User: How does this starting antibody Fv sit on its target, a DUF982 domain-containing protein from Rhizobiaceae?

Target: MRRGHWERPITYEEDNRGGYRTIWSAEEAAHALLLMWPVDDGDEYWEAQRVCLAVMEGERSAEDARIAFLKAAAEAGVFVRGQ

Starting design: VH: QVQLVQSGAEVKKPGSSVKVSCKASGGSSKRYFIGWVRQAPGQGLEWVGSVFEELDILNYARKFQGRVTITADKSSNIAYMELTSLRFEDTAVYYCARSKPFFVLPSFLILPSAMDVWGQGTTVTVSS VL: QSALTQPPSASGSPGQSVTISCTGTYNDDESFDSLSWYQQHAGKVPKLMIFEVSKRPSGVPDRFSGSKSGNTASLTVSGLQAEDEADYYCSSVDISEEALVFGGGTKLTVL

Modelled complex:
Amino acid sequence: MRRGHWERPITYEEDNRGGYRTIWSAEEAAHALLLMWPVDDGDEYWEAQRVCLAVMEGERSAEDARIAFLKAAAEAGVFVRGQ
Amino acid sequence: QVQLVQSGAEVKKPGSSVKVSCKASGGSSKRYFIGWVRQAPGQGLEWVGSVFEELDILNYARKFQGRVTITADKSSNIAYMELTSLRFEDTAVYYCARSKPFFVLPSFLILPSAMDVWGQGTTVTVSS
Amino acid sequence: QSALTQPPSASGSPGQSVTISCTGTYNDDESFDSLSWYQQHAGKVPKLMIFEVSKRPSGVPDRFSGSKSGNTASLTVSGLQAEDEADYYCSSVDISEEALVFGGGTKLTVL
Repeated sequence: MRRGHWERPITYEEDNRGGYRTIWSAEEAAHALLLMWPVDDGDEYWEAQRVCLAVMEGERSAEDARIAFLKAAAEAGVFVRGQ
Repeated sequence: QVQLVQSGAEVKKPGSSVKVSCKASGGSSKRYFIGWVRQAPGQGLEWVGSVFEELDILNYARKFQGRVTITADKSSNIAYMELTSLRFEDTAVYYCARSKPFFVLPSFLILPSAMDVWGQGTTVTVSS
Repeated sequence: QSALTQPPSASGSPGQSVTISCTGTYNDDESFDSLSWYQQHAGKVPKLMIFEVSKRPSGVPDRFSGSKSGNTASLTVSGLQAEDEADYYCSSVDISEEALVFGGGTKLTVL
């Protein structure tokens, strides 16, 4: 089992495309936040990035990153399907 | 448009140190590294190191390890490169540049890559 | 370790195509996916022309193209123009060193 993998994926709406993306891990969350996110600042945004890095270092749980990503999505107004 | 503006030219003696600044303005660079590249007269580009301010990620070229310190001030959008124990061969133009993050998935590394915005360069001359 | 090798020079006539190579000595497939190309005119700052092997930044004309095969990346400049005369550098991450590396540069002359 990969360290950053979570059992219940997150499916969220990509801004201005109408498409959805499904992510399964802290790695995928960090990638989305850093490269494809509609905002580039915010307390929850940077906290989610830091938690994802900490998961990969073994300092936080994969579930911590999942929760942090959901908070960053709420902060940015990113719609998350089927919670 | 993002612009990077660097501090002015420096003339230094061997054995001293230099600290070059790089201020970002005109847009957000929070999701990028600020990297440092030098070019000696008539020579090619040489990467020195980079910093990702918001995530505290710091990388140095092995050649400069122990002599270079790269920092960033989150409140001012200024990055700094300090090079110590200067030698004649450190004479070069020093550039800062905004560097895209590159993800390495097997190990989950975030590394500095393509530099899409460059500062004007700071000439450092080491002369006795 | 600097492991990117470029020919020191290349040349072509106006309207022709020229290819500049960049060969790596490390066999890290992921490192080479980061391959970038820069153009530098004499006395000017470098300009990013290609990143991630083949992607063009906004404003770079499509006569500049990039590719790779094995440990060799290529920059192709088609429809050569006088202003294409410059130094060209490749660059790649080096994952094992957690560093960025530049090639030695290629001076392109338009005849």

Expert: Structures and outcomes here are computed predictions, and real binding may differ. Numbering is sequential along each chain; H: marks the heavy chain, L: the light, and target residues have no prefix.

The heavy chain makes the contacts. CDR-H1 (H:Ser28, H:Lys30, H:Arg31) meets the target loop from Trp37 to Asp41. CDR-H2 (H:Phe52, H:Glu54, H:Leu55) lies against the helix bearing Trp46. CDR-H3 (H:Pro101, H:Phe103, H:Phe108, H:Ile110) covers the helix from Glu27 to Leu35. The best design so far serves as the baseline.

User: H:Arg31 hydrogen-bonds to the Leu33 and Trp37 backbone, and H:Phe103 touches Ala30, His31, Leu34 and Leu35. Should I worry about mutating H:arginine 31 to leucine and H:phenylalanine 103 to tyrosine?

Expert: Yes, binding is predicted to worsen greatly, with no reliable pose. Leucine's side chain cannot donate hydrogen bonds, which may contribute.

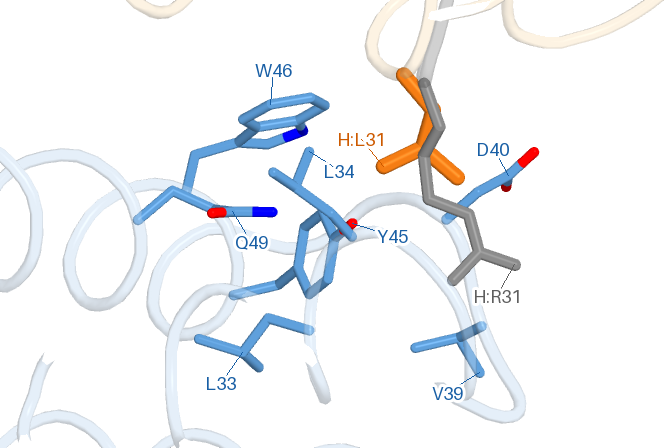
H:arginine 31 to leucine near Leu33, Leu34 and Asp40, with the old side chain gray, the new one orange and target residues blue. Each close-up shows one of several predicted models, with close polar atoms joined by dashes; some don't hold up in repeat predictions, and the text doesn't count them.

User: H:Phe52 rests on Leu34 and Trp46, and H:Glu54 on Trp46. Would you keep or drop H:arginine 31 to lysine, H:phenylalanine 52 to leucine and H:glutamate 54 to histidine?

Expert: Drop it; predicted binding suffers badly and the placement is uncertain. Lysine keeps the charge but lacks arginine's broad hydrogen-bonding group, while leucine loses the ring. Either could matter.

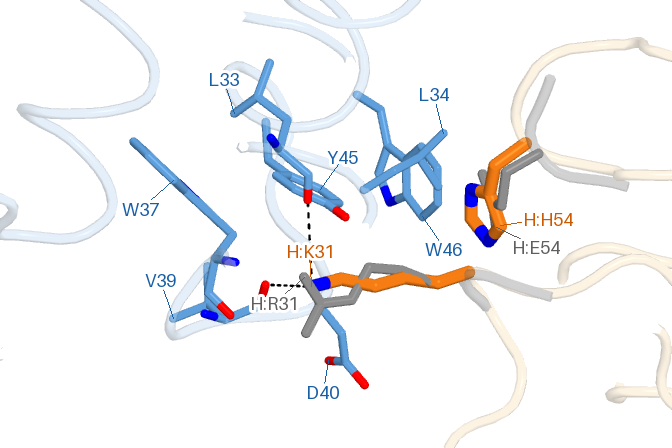
H:arginine 31 to lysine and H:glutamate 54 to histidine near Trp37 and Trp46.

User: H:Phe108 touches Glu27, Ala30, Leu53 and Met56. Is H:phenylalanine 52 to lysine with H:phenylalanine 108 to valine bad news?

Expert: Yes, predicted binding falls steeply, and no convincing complex forms. A charge probably suits Leu34 and Trp46 poorly, and valine covers less surface.

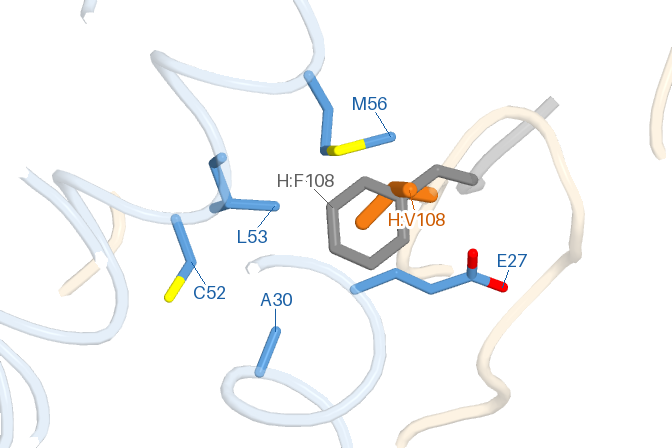
H:phenylalanine 108 to valine near Glu27, Leu53 and Met56.

User: Next, H:glutamate 53 to proline, where there is no stable contact, and that same H:phenylalanine 108 to tyrosine. Is the effect positive, negative or null?

Expert: Positive, by prediction, so this becomes the baseline. H:Tyr108 lies against Glu27, Glu28 and His31, polar surroundings that may suit its hydroxyl. H:Pro53 stays off the target but could stiffen CDR-H2, so the credit cannot be divided.

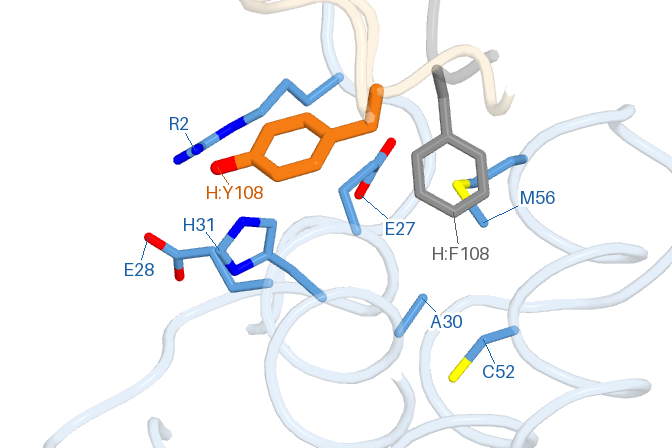
H:phenylalanine 108 to tyrosine near Glu27, Glu28 and His31.

User: H:Phe52, H:Pro101 and H:Phe103 share Leu34, and H:Glu54 touches Trp46. True or false: H:phenylalanine 52 to leucine, H:glutamate 54 to leucine, H:proline 101 to threonine and H:phenylalanine 103 to histidine would beat the baseline.

Expert: False; the variant is expected to do far worse, with no dependable pose. Smaller or more polar neighbors may leave hydrophobic Leu34 poorly covered.

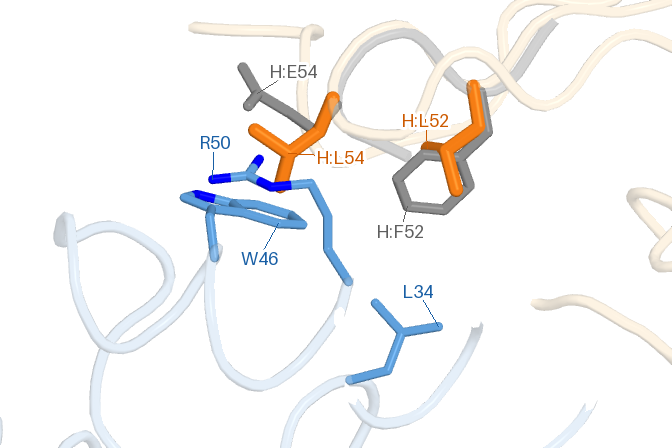
H:glutamate 54 to leucine and H:phenylalanine 52 to leucine near Leu34 and Trp46, overlaid on the baseline pose.

User: H:Leu55 lies on Trp46 and Gln49, and the rest sit as before. Is H:phenylalanine 52 to methionine, H:glutamate 54 to tryptophan, H:leucine 55 to aspartate and H:phenylalanine 103 to isoleucine a gain or a loss?

Expert: A large predicted loss, and the binding position is unresolved. Burying aspartate against Trp46 could be costly, though it is only one suspect.

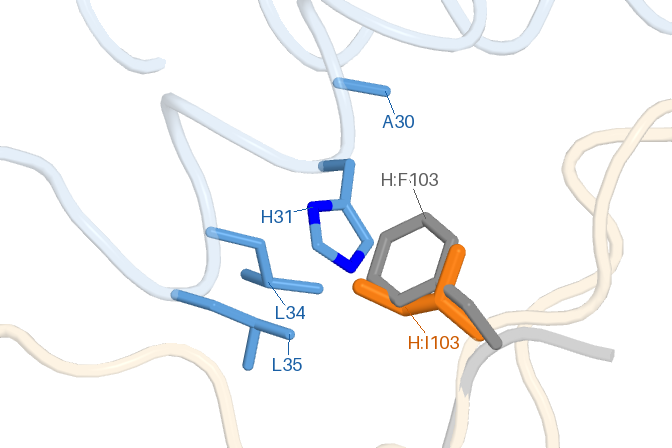
H:phenylalanine 103 to isoleucine near His31 and Leu34, overlaid on the baseline pose.

User: H:Ser28 hydrogen-bonds to Asp40, and H:Tyr108 meets Glu27, Glu28 and His31. Might H:serine 28 to glycine with H:tyrosine 108 to arginine hurt?

Expert: Yes, binding is predicted to weaken. H:Gly28 loses Asp40, and H:Arg108 touches Glu27 and Met56, although H:Arg31 gains a bond to the Leu34 backbone. Positive charge near the glutamates may be a poor substitute for a ring.

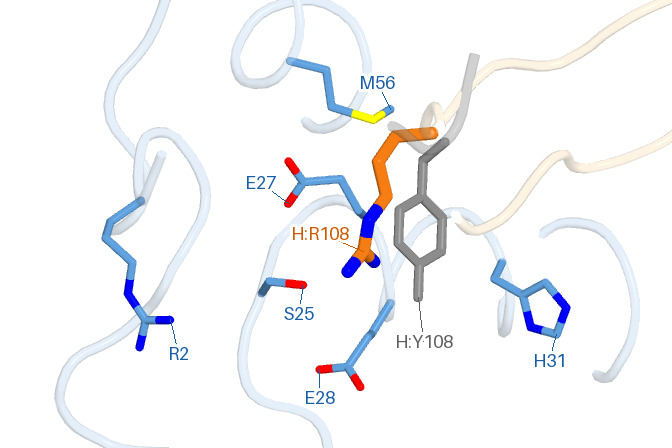
H:tyrosine 108 to arginine near Glu27, Glu28 and Met56.

User: From those same contacts, would you keep H:serine 28 to threonine with H:tyrosine 108 to glutamine?

Expert: Drop it; modelled binding declines. H:Thr28 only grazes Asp40. New hydrogen bonds join H:Gln108 to Glu27, H:Ser29 to Asp40, and H:Arg31 to Tyr45 and the Leu34 backbone, but they may not repay the lost aromatic packing.

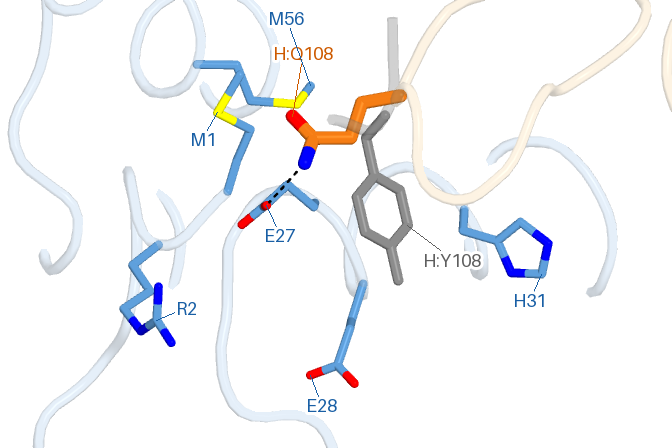
H:tyrosine 108 to glutamine near Glu27, Glu28 and His31.

User: H:Ile57 touches Leu53, and H:Pro101 touches Leu34. Is H:isoleucine 57 to methionine with H:proline 101 to serine bad news?

Expert: No, the prediction is about neutral, and the baseline stays. H:Met57 keeps Leu53, while H:Ser101 loses contact. H:Phe102 reaching Leu34 and a salt bridge from H:Glu54 to Arg50 may compensate. The H:Ser28 bond to Asp40 also disappears, suggesting it is dispensable.

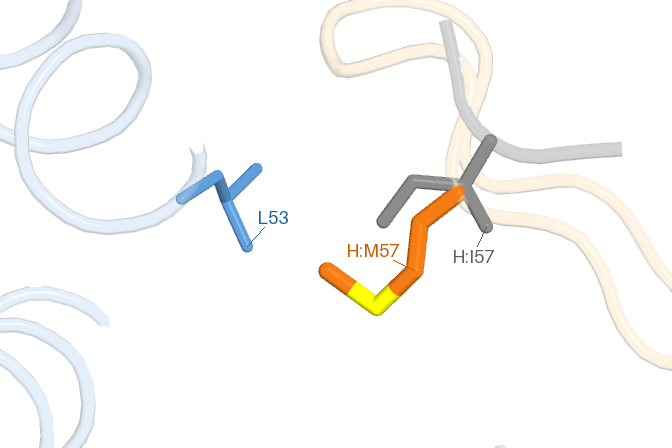
H:isoleucine 57 to methionine beside Leu53.

User: Take H:serine 28 to aspartate at Asp40, H:phenylalanine 103 to glutamate at Leu34, and H:tyrosine 108 to proline at Glu27. Positive, negative or null?

Expert: Strongly negative in the prediction, with no trustworthy pose. Aspartate probably repels Asp40, glutamate brings charge to a hydrophobic patch, and proline may distort CDR-H3.

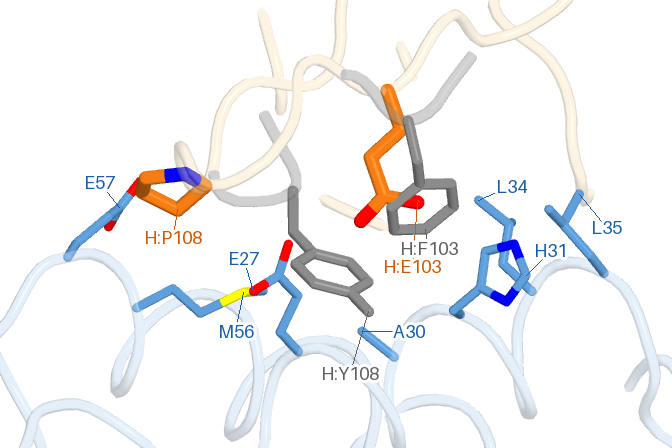
H:phenylalanine 103 to glutamate and H:tyrosine 108 to proline near Glu27, His31 and Leu34.

User: H:Ile57 is on Leu53, H:Phe103 spans Ala30 to Leu35, and H:Leu105 has no regular partner. True or false: H:isoleucine 57 to methionine, H:phenylalanine 103 to methionine and H:leucine 105 to methionine would outperform the baseline.

Expert: True, as predicted, and all three carry forward. H:Met57 retains Leu53, H:Met103 touches just Ala30 and His31, and H:Met105 remains free. Flexible methionine may fit the helix more comfortably, but the contacts do not explain the gain.

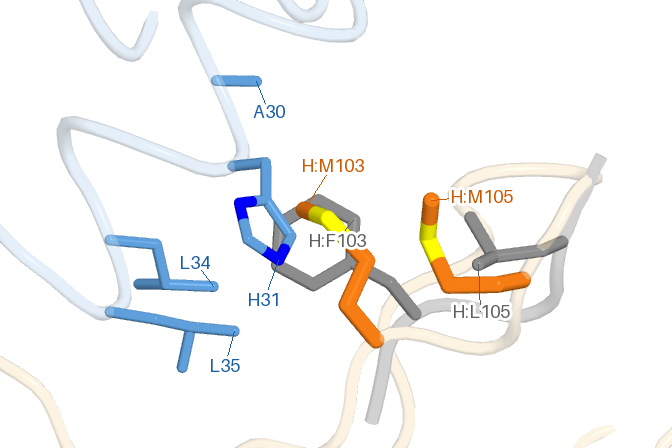
H:phenylalanine 103 to methionine and H:leucine 105 to methionine, with Ala30, His31 and Leu34.

User: H:Arg31 now bonds to the backbone of Leu33, Leu34 and Trp37, and H:Pro101 rests on Leu34. Is H:arginine 31 to asparagine with H:proline 101 to valine a gain or a loss?

Expert: A heavy predicted loss. H:Asn31 bonds only to Tyr45, and both H:Val101 and H:Phe52 lose Leu34, though H:Met103 picks it up. Since losing the H:Pro101 contact is tolerated in the serine variant, asparagine's short reach is the likelier cause.

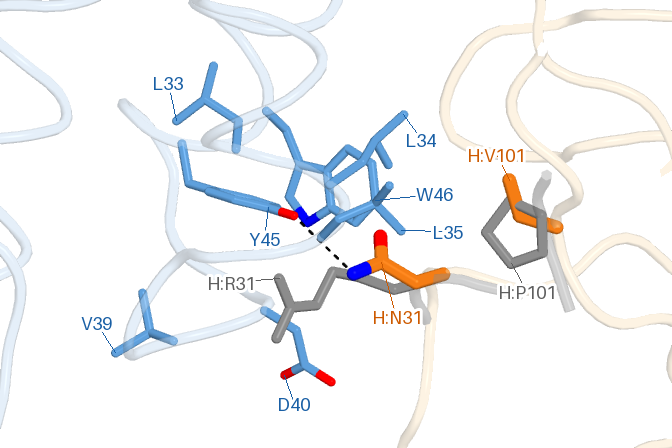
H:arginine 31 to asparagine and H:proline 101 to valine near Leu34 and Tyr45.

User: Consider H:methionine 57 to isoleucine, H:serine 99 to alanine, H:valine 104 to serine and H:proline 106 to serine. Only H:Met57 consistently touches the target, at Leu53. Should I worry?

Expert: No, binding is expected to improve, making this the baseline. H:Ile57 just brushes Leu53, and the others stay clear. Yet H:Arg31 adds bonds to Tyr45 and the Val39 backbone, and H:Pro101 reaches Leu35, while H:Arg31 leaves Trp46 and H:Tyr108 leaves Glu28. The CDR-H3 mutations may help indirectly by reshaping the loop.

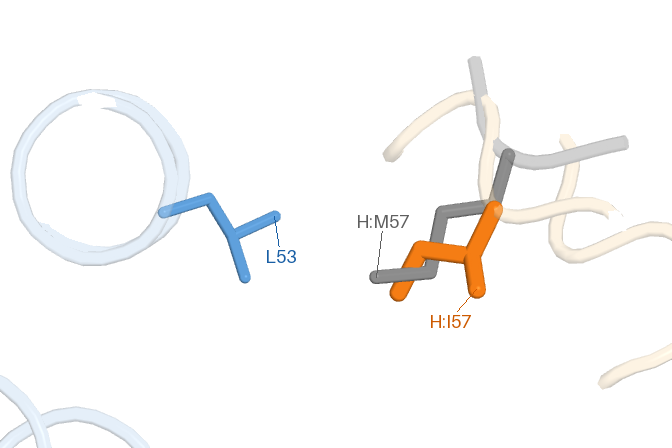
H:methionine 57 to isoleucine beside Leu53.

User: H:Arg31 holds that enlarged network, H:Leu55 touches Trp46, Gln49 and Leu53, and H:Tyr108 touches Glu27 and Met56. Keep or drop H:arginine 31 to lysine, H:leucine 55 to valine and H:tyrosine 108 to arginine?

Expert: Drop it; computed binding is much weaker. H:Lys31 keeps hydrogen bonds only to Tyr45 and the Leu33 backbone, and H:Val55 loses Gln49. H:Arg108 forms a salt bridge with Glu27 and bonds to the Met56 backbone, but approaches the like-charged Arg3. The thinner network and that repulsion probably outweigh the gains.

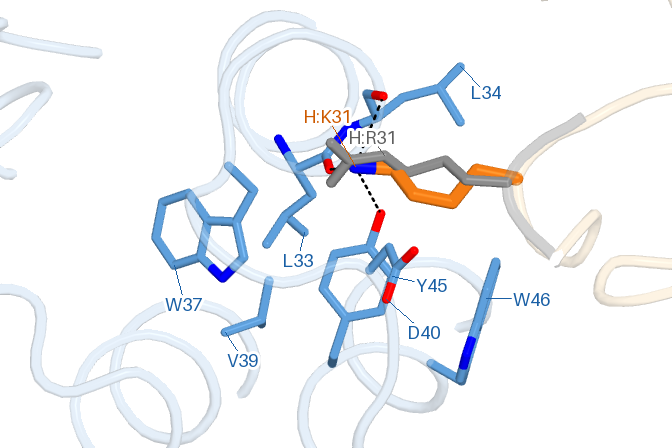
H:arginine 31 to lysine near Leu33, Trp37, Val39 and Tyr45.

User: With H:Arg31 and H:Phe52 in their usual places, H:Met105 now touches Glu28 and His31, and H:Ser107 is free. Is H:arginine 31 to lysine, H:phenylalanine 52 to leucine, H:methionine 105 to leucine and H:serine 107 to asparagine bad news?

Expert: Yes, predicted binding drops sharply. H:Lys31 rests on Asp40 and Tyr45 without hydrogen bonds, H:Leu52 loses contact, H:Leu105 keeps only His31, and H:Asn107 stays free. Lysine and leucine seem unable to replace the arginine and the ring.

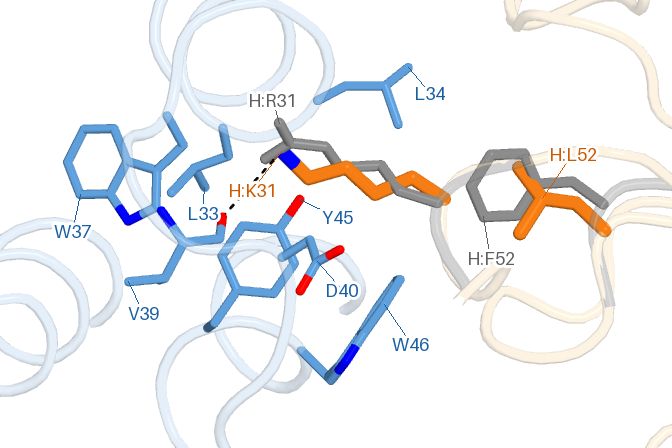
H:arginine 31 to lysine and H:phenylalanine 52 to leucine near Leu34, Tyr45 and Trp46.

User: H:Met103 now touches Glu27, Ala30, His31 and Met56. From the same baseline, is H:arginine 31 to lysine, H:phenylalanine 52 to glycine and H:methionine 103 to valine positive, negative or null?

Expert: Very negative, according to the prediction, and no clear pose emerges. Glycine likely leaves a gap between Leu34 and Trp46, and valine lacks methionine's reach.

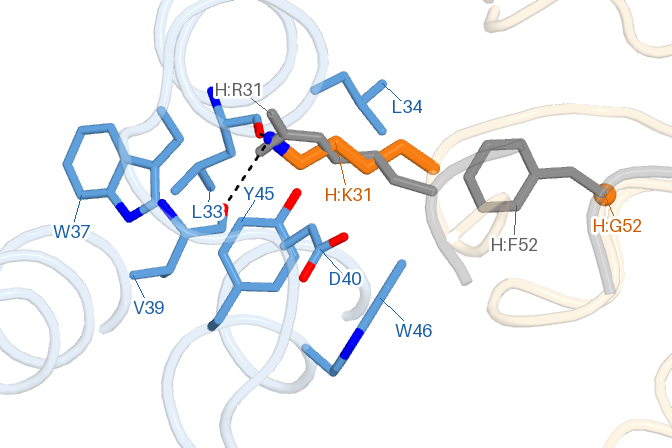
H:arginine 31 to lysine and H:phenylalanine 52 to glycine near Leu34, Trp37 and Trp46.

User: Which design is best overall?

Expert: The current baseline, which has a confidently modelled interface and is predicted to bind far better than the start. It carries H:Pro53, H:Ala99, H:Met103, H:Ser104, H:Met105, H:Ser106 and H:Tyr108, with H:Ile57 restored.

Final design: VH: QVQLVQSGAEVKKPGSSVKVSCKASGGSSKRYFIGWVRQAPGQGLEWVGSVFPELDILNYARKFQGRVTITADKSSNIAYMELTSLRFEDTAVYYCARAKPFMSMSSYLILPSAMDVWGQGTTVTVSS VL: QSALTQPPSASGSPGQSVTISCTGTYNDDESFDSLSWYQQHAGKVPKLMIFEVSKRPSGVPDRFSGSKSGNTASLTVSGLQAEDEADYYCSSVDISEEALVFGGGTKLTVL

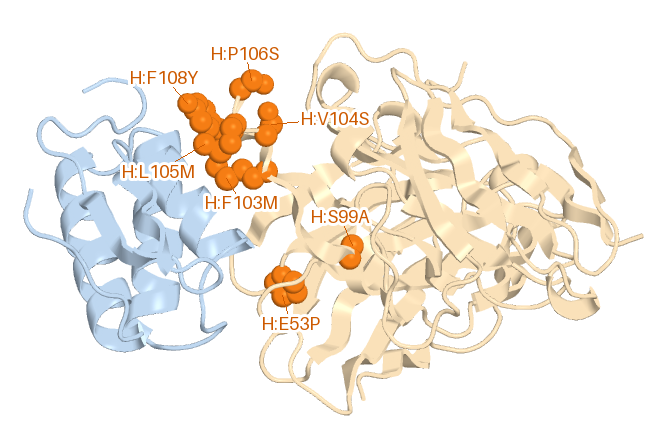
The final complex, with the target pale blue, the binder pale orange and side chains that differ from the start as orange spheres.

User: What does this target want from a binder?

Expert: The predictions favor H:Arg31 bonding to Tyr45 and the backbone of Leu33, Leu34, Trp37 and Val39, with H:Lys30 pairing with Asp41. They also favor aromatic H:Phe52 across Leu34 and Trp46, with hydrophobic support from H:Leu55, H:Pro101 and H:Ile110. Every variant replacing H:Arg31 or H:Phe52 fares far worse, though always alongside other mutations.

Around Glu27, His31 and Met56, the preference is for flexible, nonpolar H:Met103 and H:Met105, plus the ring of H:Tyr108. H:Ser28, H:Ile57 and H:Pro101 appear more forgiving. The predictions argue against lysine as a stand-in for H:Arg31, charges on the hydrophobic patches, and trading aromatic packing for extra polar contacts.